# Reshaping a nanobody's interface with holo-[acyl-carrier-protein] synthase

A surface that mixes arginines with aromatic rings asks two things of a binder: it must cover the nonpolar groups while leaving the charges paired or exposed to water. That was the problem posed by this largely helical site on a gammaproteobacterial holo-[acyl-carrier-protein] synthase.

Target sequence: MIVSIGTDICSLSRIESAWRRFGDRFVERVLSAGERRAFYELAVANRAAYLCKRFAAKEALGKALGTGIGAGISWQHMEVRRRRGEAPEVVLSGEAKVRADAMGVERIHLSLSDEKDFALAFAVFESR

Starting nanobody: QVQLVESGGGLVQPGGSLRLSCAASGSNFSINDMGWYRQAPGKQRELVAHIMYNGFAVYADSVKGRFTISRDNAKNTVYLQMNSLKPEDTAVYYCNEIPPGVSVEASDLGGSGVSWGQGTQVTVSS

Co-folded model of the target and the binder:
Amino acid sequence: MIVSIGTDICSLSRIESAWRRFGDRFVERVLSAGERRAFYELAVANRAAYLCKRFAAKEALGKALGTGIGAGISWQHMEVRRRRGEAPEVVLSGEAKVRADAMGVERIHLSLSDEKDFALAFAVFESR
Amino acid sequence: QVQLVESGGGLVQPGGSLRLSCAASGSNFSINDMGWYRQAPGKQRELVAHIMYNGFAVYADSVKGRFTISRDNAKNTVYLQMNSLKPEDTAVYYCNEIPPGVSVEASDLGGSGVSWGQGTQVTVSS
């Protein structure tokens, strides 16, 4: 059963501007440790798109939690893992996981897409 | 025309608190990123805090844990709550507004599309 959904569209130029202005400070706020390792392994030309997709993904997850990010829900409570040829995997921790468990969530589906100017994320929370 | 009006500055003793406000008009506030910067005499303007349209915030290391940026989209206003103030926080504080699609370098905040307020003085002295 689908118990919640969330979607978000994120501007690439807005993310690039924040990254250029705030550097690693911005990256460390948005990305988990695992995501930062993957990020720094990317060619520089691909990093902005990665950030934008992760920013959109975490906003979509926050919407699916019914709270948005804030009020105890942190960017660091969310990790998007991607192996070559597979769908993105979402791992929740902290208060985000507590909330998802209280909602009866057993599976999280995430789809990411990007274009020249933006990235889109779509999250589905599924129960039994 | 975009207008940004800062308020809430003043003289305060070390350890004290102030809350700055920046009221915006003439723009679609809810889709813009907002920021607080400061400039002490003889120094370059520096970031204090930045808040994106969605509430995502970034802080300078020197104010992290003491200052909190927030926004109220219904009132077109951004705030800076300043706690545990130190003499080195003495400066003119400016707010700015950055619309979506505006790409600026951290060192070039006077660039096209960024709007600035006139500033409010904060003085921390015993």
């Amino acid at each position: 059963m689908i118990v919640s959904i969330g979607t978000d569209i994120c501007s690439l130029s807005r993310i690039e501007s924040a990254w250029r202005r705030f550097g690693d400070r911005f990256v460390e706020r948005v990305l988990s440790a695992g995501e930062r390792r993957a990020f720094y392994e990317l060619a520089v030309a691909n990093r902005a798109a990665y950030l934008c997709k992760r920013f959109a993904a975490k906003e979509a997850l926050g919407k699916a939690l019914g709270t948005g990010i804030g009020a105890g829900i942190s960017w660091q409570h969310m990790e998007v893992r991607r192996r070559r040829g597979e769908a993105p995997e979402v791992v929740l921790s902290g208060e985000a996981k507590v909330r998802a468990d209280a909602m009866g969530v057993e599976r999280i589906h995430l789809s990411l897409s990007d274009e020249k100017d933006f990235a889109l994320a779509f999250a589905v929370f599924e129960s039994r | 025309q975009v207008q940004l009006v800062e308020s809430g500055g003043g003289l305060v003793q070390p350890g004290g608190s102030l809350r700055l406000s920046c009221a915006a008009s003439g723009s679609n506030f809810s889709i813009n990123d907002m920021g607080w910067y400061r400039q002490a005499p003889g120094k370059q303007r520096e970031l204090v805090a930045h808040i994106m349209y969605n509430g995502f915030a970034v802080y300078a290391d020197s104010v992290k844990g003491r200052f909190t940026i927030s926004r109220d989209n219904a009132k077109n206003t951004v705030y800076l709550q300043m706690n545990s103030l130190k003499p080195e926080d003495t400066a003119v504080y400016y707010c700015n507004e950055i619309p979506p699609g505006v790409s600026v370098e951290a060192s070039d905040l006077g660039g096209s599309g960024v709007s600035w307020g006139q500033g409010t003085q904060v003085t921390v002295s015993s």

All structures and binding effects described here were computed, and only experiments could confirm them.

In the starting model, Phe56 in the binder's CDR2 loop sat among target Phe26, Arg29, Val30, Phe55 and Trp75. CDR1 met target Arg14, while CDR3 lay along target Ser17, Arg20 and Arg21. Each variant was compared with the parent sequence, the best design at that point.

## Y53D + F56M + Y59E

These CDR2 substitutions were predicted to be deleterious. Binder Tyr53 had rested against target Arg14, binder Phe56 had filled the aromatic pocket, and the backbone of binder Tyr59 had hydrogen-bonded to target Arg25. The variant could not be placed reliably. Removing three rings may have cost more packing than new acids could repay.

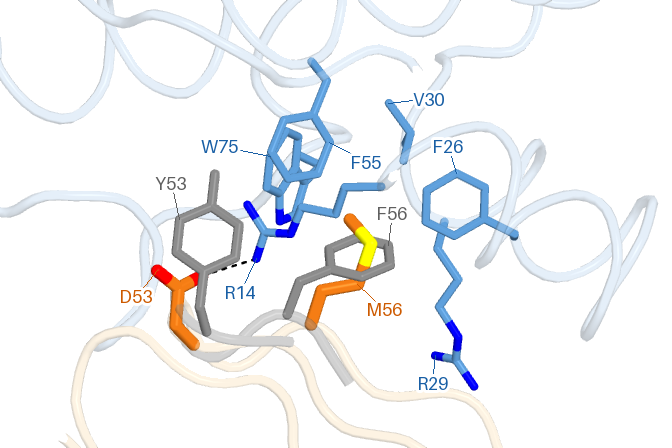
F56M and Y53D, with old side chains in gray, new ones in orange, and target residues including Arg14, Phe26 and Trp75 in blue. Only one of the repeated predictions is pictured each time, with dashes for its possible hydrogen bonds; the text follows the consensus of the predictions, so the two can differ.

## A57E + I98A + S103A

A large predicted loss followed. In the binder's CDR2, Ala57 had bonded through its backbone to target Arg29, while CDR3 residues Ile98 and Ser103 had only grazed the target. These contacts did not explain the loss, and the variant gave no dependable model.

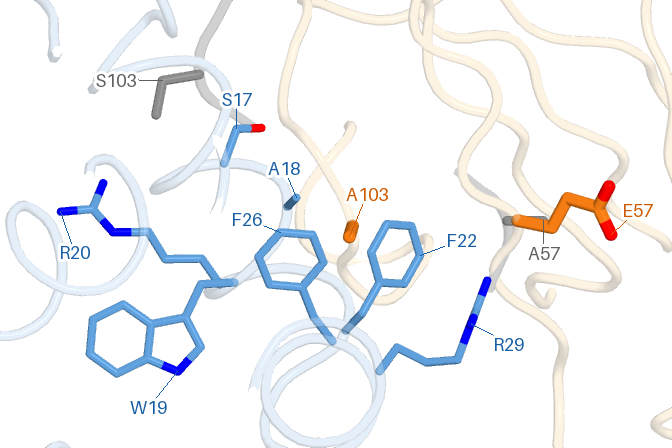
A57E and S103A, overlaid on the parent's pose near target Ser17, Phe26 and Arg29.

## F56W

This single CDR2 substitution made a much poorer predicted binder. Binder Phe56 had touched five target side chains, whereas tryptophan left the binding mode uncertain. The pocket probably could not accommodate the larger ring system, aromatic though it was.

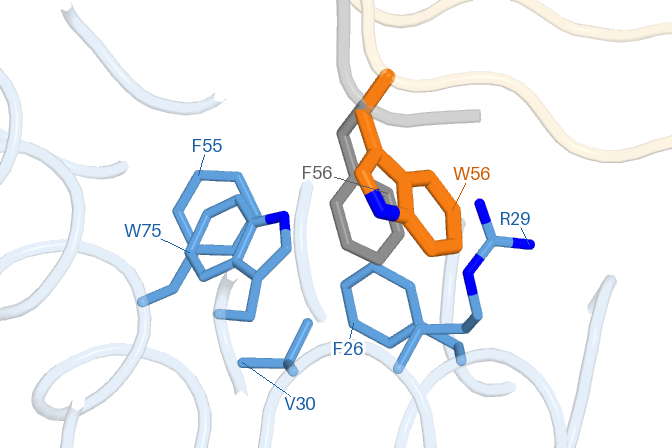
F56W among target Phe26, Arg29, Val30, Phe55 and Trp75.

## H50R + M52L

This CDR2 pair was predicted to be strongly deleterious. Binder His50 had leaned on target Phe22, and binder Met52 on target Arg14 and Phe55. No convincing complex emerged. Added positive charge may have repelled the target's arginines, or branched leucine may have fitted less well than flexible methionine.

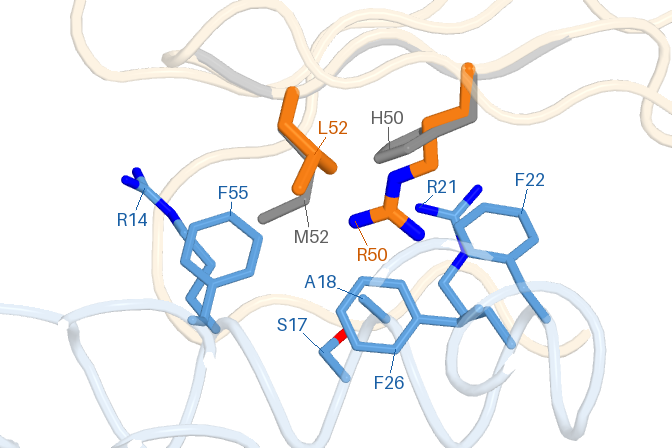
H50R and M52L, superimposed on the parent's pose beside target Arg14, Phe22 and Phe55.

## D33T + N96T + L109D

The combination brought a large predicted loss. Binder Asp33 in CDR1 had formed a salt bridge with target Arg14. In CDR3, Leu109 had packed against target Arg21, which binder Asn96 only brushed. The new contacts were unresolved, but neutral threonine could not have kept the salt bridge, one plausible cause.

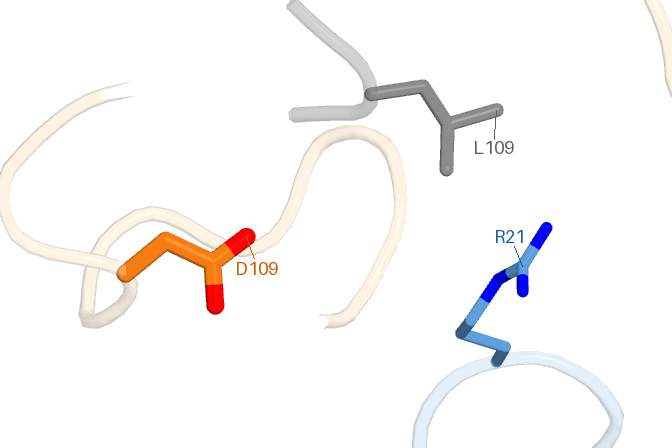
L109D, overlaid on the parent's pose next to target Arg21.

## P100A + G101L + V104S

This CDR3 variant was a far poorer predicted binder. Binder Val104 had covered part of target Arg21 and made a backbone hydrogen bond to target Ser17, while binder Pro100 and Gly101 made marginal contact. The variant's placement was uncertain. Replacing proline and glycine may have reshaped the loop, and serine offered less nonpolar surface than valine.

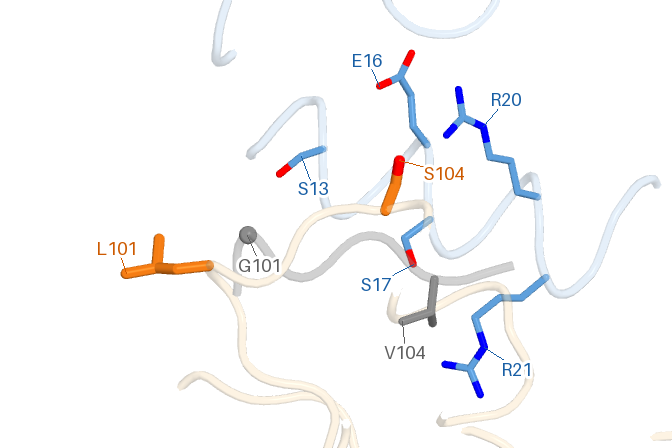
V104S and G101L, laid onto the parent's pose near target Ser13, Ser17 and Arg21.

## Y53F + N54E + S103Q

Together these substitutions were predicted to be highly deleterious. In CDR2, binder Asn54 had hydrogen-bonded to target Glu59 and binder Tyr53 had lain against target Arg14. Binder Ser103 in CDR3 scarcely reached target Ser17. No trustworthy model resulted, but setting a glutamate beside target Glu59 could have turned attraction into repulsion.

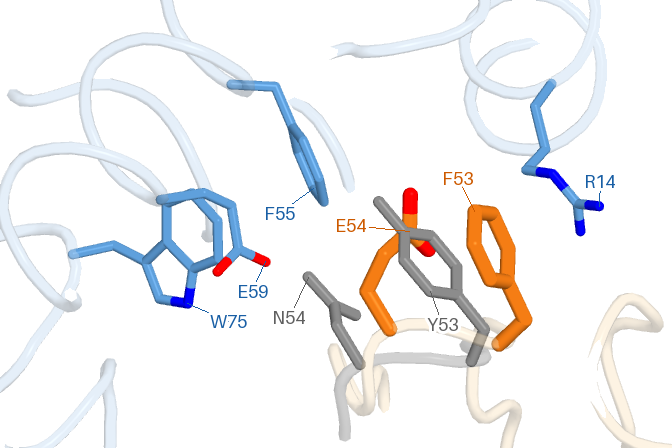
N54E and Y53F with target Arg14, Phe55, Glu59 and Trp75.

## L109V

Shortening this CDR3 side chain produced a large predicted gain, and the variant became the parent sequence. Binder Leu109 had rested on target Arg21, yet Val109 made no persistent target contact, so its own contacts did not explain the gain. The effect may have been indirect, since binder Asp108 now formed a salt bridge with that arginine.

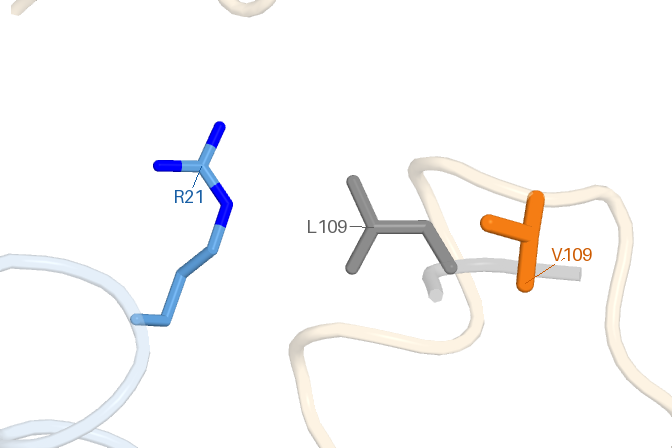
L109V near target Arg21.

## H50Y + Y53I + D108G

Against the new parent sequence, this variant showed a large predicted loss. Binder His50 and Tyr53 in CDR2 had contacted target Phe22 and Arg14, respectively, and binder Asp108 in CDR3 had paired with target Arg21. Without a reliable structure, altered packing and the missing charge both remained possible causes.

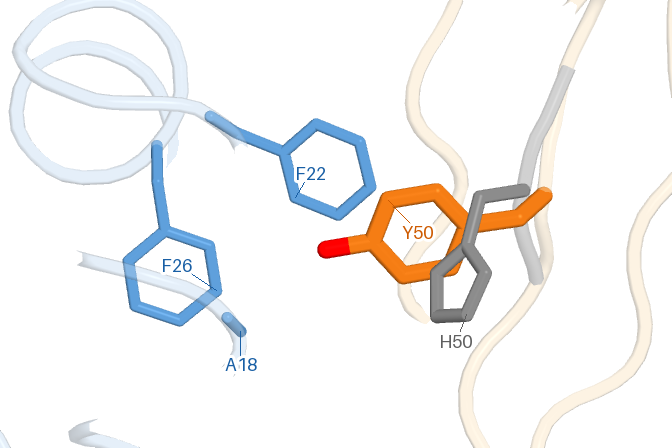
H50Y, superimposed on the parent's pose by target Ala18, Phe22 and Phe26.

## V58M + G101D + A106W

This set was predicted to be beneficial and was carried forward. In CDR2, binder Val58 had touched only target Phe22, whereas the longer Met58 also reached target Arg25 and Arg29. In CDR3, where neither old residue had held a steady contact, binder Trp106 lay against target Arg21 and binder Asp101 grazed target Ser13.

Elsewhere, binder Tyr53 gained a hydrogen bond to target Asp8, while some CDR3 packing was lost. Arginine offers an aliphatic stem and a flat head group to pack against, which may have suited methionine and tryptophan, although no substitution was tested alone.

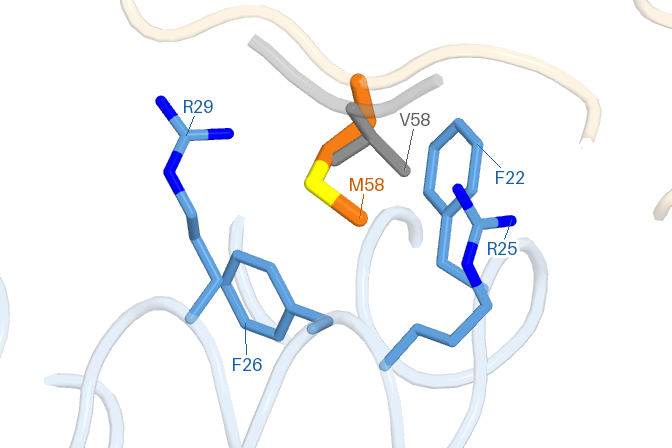
V58M among target Phe22, Arg25, Phe26 and Arg29.

## E105D + V109L

This CDR3 pair gave a better predicted binder, which became the parent sequence. Binder Glu105 had formed a salt bridge with target Arg20, but the shorter Asp105 had no lasting contact, nor did either residue at binder position 109. Target Arg20 instead gained a backbone hydrogen bond with binder Val104 and packing from binder Trp106. The loop may have resettled, and leucine's return suggested that valine's earlier advantage depended on its surroundings.

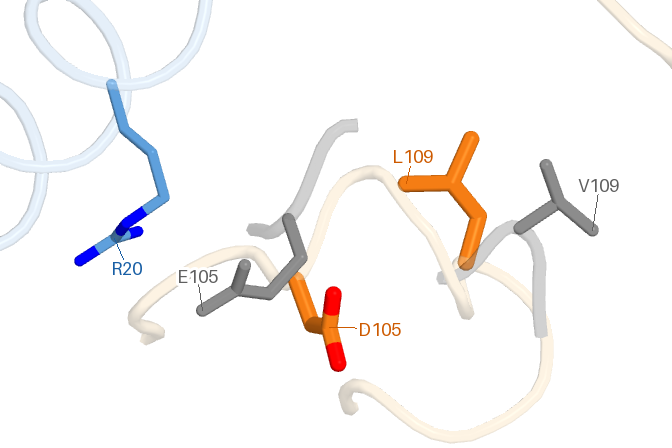
E105D and V109L with target Arg20.

## P100V + V104L

These CDR3 substitutions were predicted to be strongly deleterious. Binder Pro100's backbone hydrogen bond to target Ser11 gave way to Val100 packing against target Arg14. Binder Val104 had made backbone bonds to target Ser17 and Arg20, but Leu104 merely brushed the latter. Binder Tyr53 also lost its bond to target Asp8. New contacts, including a backbone bond from binder Pro99 to target Ser17, apparently did not compensate.

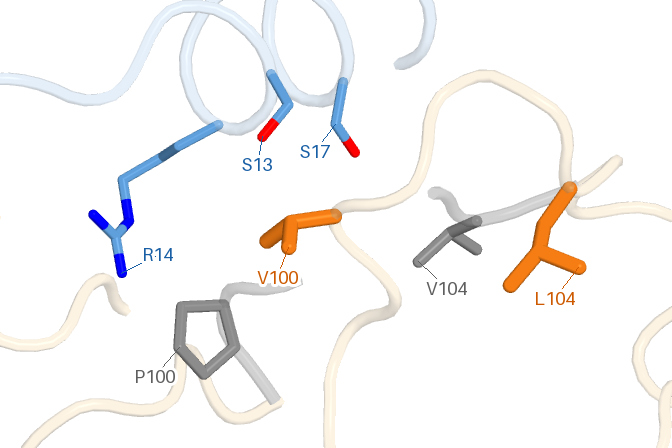
P100V and V104L near target Ser13, Arg14 and Ser17, with the parent laid onto the variant's pose.

## M58V + P100A

The result was a large predicted loss. Binder Met58 in CDR2 had spanned target Phe22, Arg25 and Arg29, and binder Pro100 in CDR3 had bonded to target Ser11. The variant found no well-defined position, perhaps because of valine's shorter reach, a looser CDR3, or both.

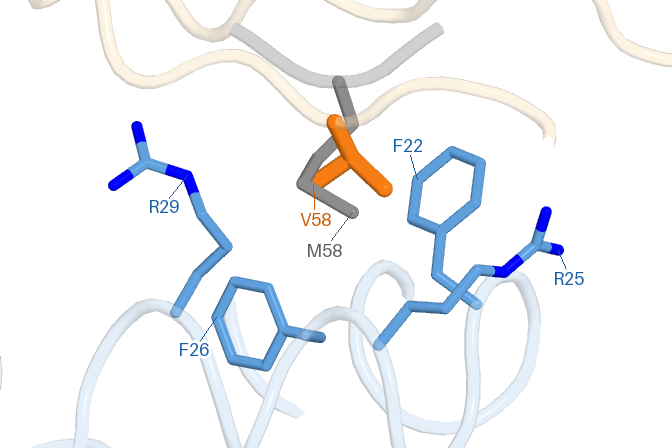
M58V beside target Phe22, Arg25, Phe26 and Arg29.

## I31Q + P100V + S103A

This variant was a much poorer predicted binder. In CDR1, binder Gln31 lacked the backbone hydrogen bond that Ile31 had made to target Arg14. In CDR3, binder Val100 bonded to target Ser13 instead of Ser11, and binder Ala103 lost serine's light contacts. Binder Val104 also lost its bond to target Ser17, suggesting a shift along the loop.

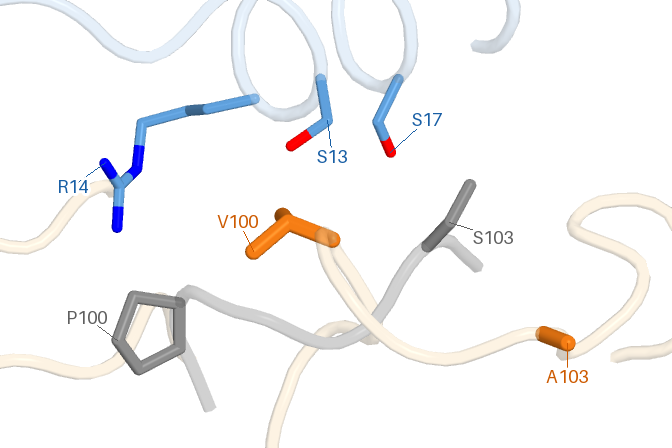
P100V and S103A by target Ser13, Arg14 and Ser17, with the parent overlaid on the variant's pose.

## N32Y + F56L + S103F

These substitutions, one in each CDR, were predicted to be highly deleterious. Binder Asn32 and Ser103 had only skimmed the target, whereas binder Phe56 had occupied the aromatic pocket. No credible complex was obtained. Leucine may have underfilled the pocket, or the two new rings may have crowded the interface.

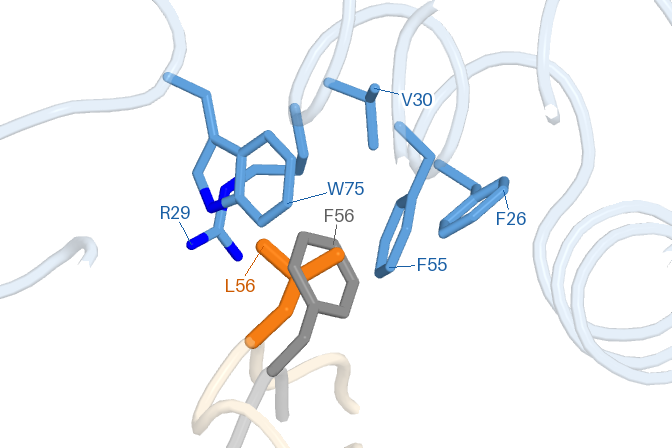
F56L among target Phe26, Arg29, Val30, Phe55 and Trp75.

## The resulting design

The best design was the E105D + V109L variant, a far better predicted binder than the starting nanobody. With binder position 109 back to leucine, its net substitutions were V58M + G101D + E105D + A106W.

Final sequence: QVQLVESGGGLVQPGGSLRLSCAASGSNFSINDMGWYRQAPGKQRELVAHIMYNGFAMYADSVKGRFTISRDNAKNTVYLQMNSLKPEDTAVYYCNEIPPDVSVDWSDLGGSGVSWGQGTQVTVSS

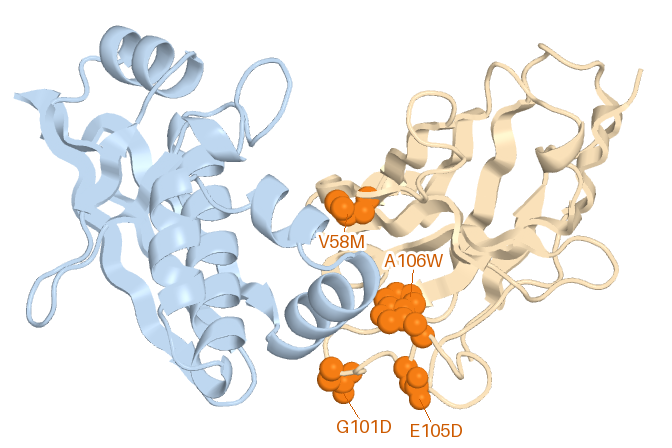
The final complex, with the target in pale blue, the binder in pale orange, and side chains that differ from the start as orange spheres.

## What this target wants from a binder

The predictions favored a CDR2 core with Phe56 in the target's aromatic pocket. Tryptophan there was a large predicted loss by itself, while methionine and leucine appeared only in losing combinations. Around this core, the favored binder placed neutral, polar Asn54 at target Glu59, Tyr53 at target Asp8 and Arg14, and His50 and Met52 against the target's phenylalanines.

For the target's arginines, the models favored a mix of partners. Binder Asp33 supplied a charge for target Arg14, long Met58 and broad Trp106 supplied packing, and the backbones of binder Ala57, Tyr59 and Val104 supplied hydrogen bonds. Adding acids did not reliably bring a predicted gain.

The predictions argued against resizing binder Phe56 and, less certainly because those substitutions came in groups, against placing like charges together or replacing binder Pro100 and Val104, which may hold CDR3 in shape for its backbone contacts.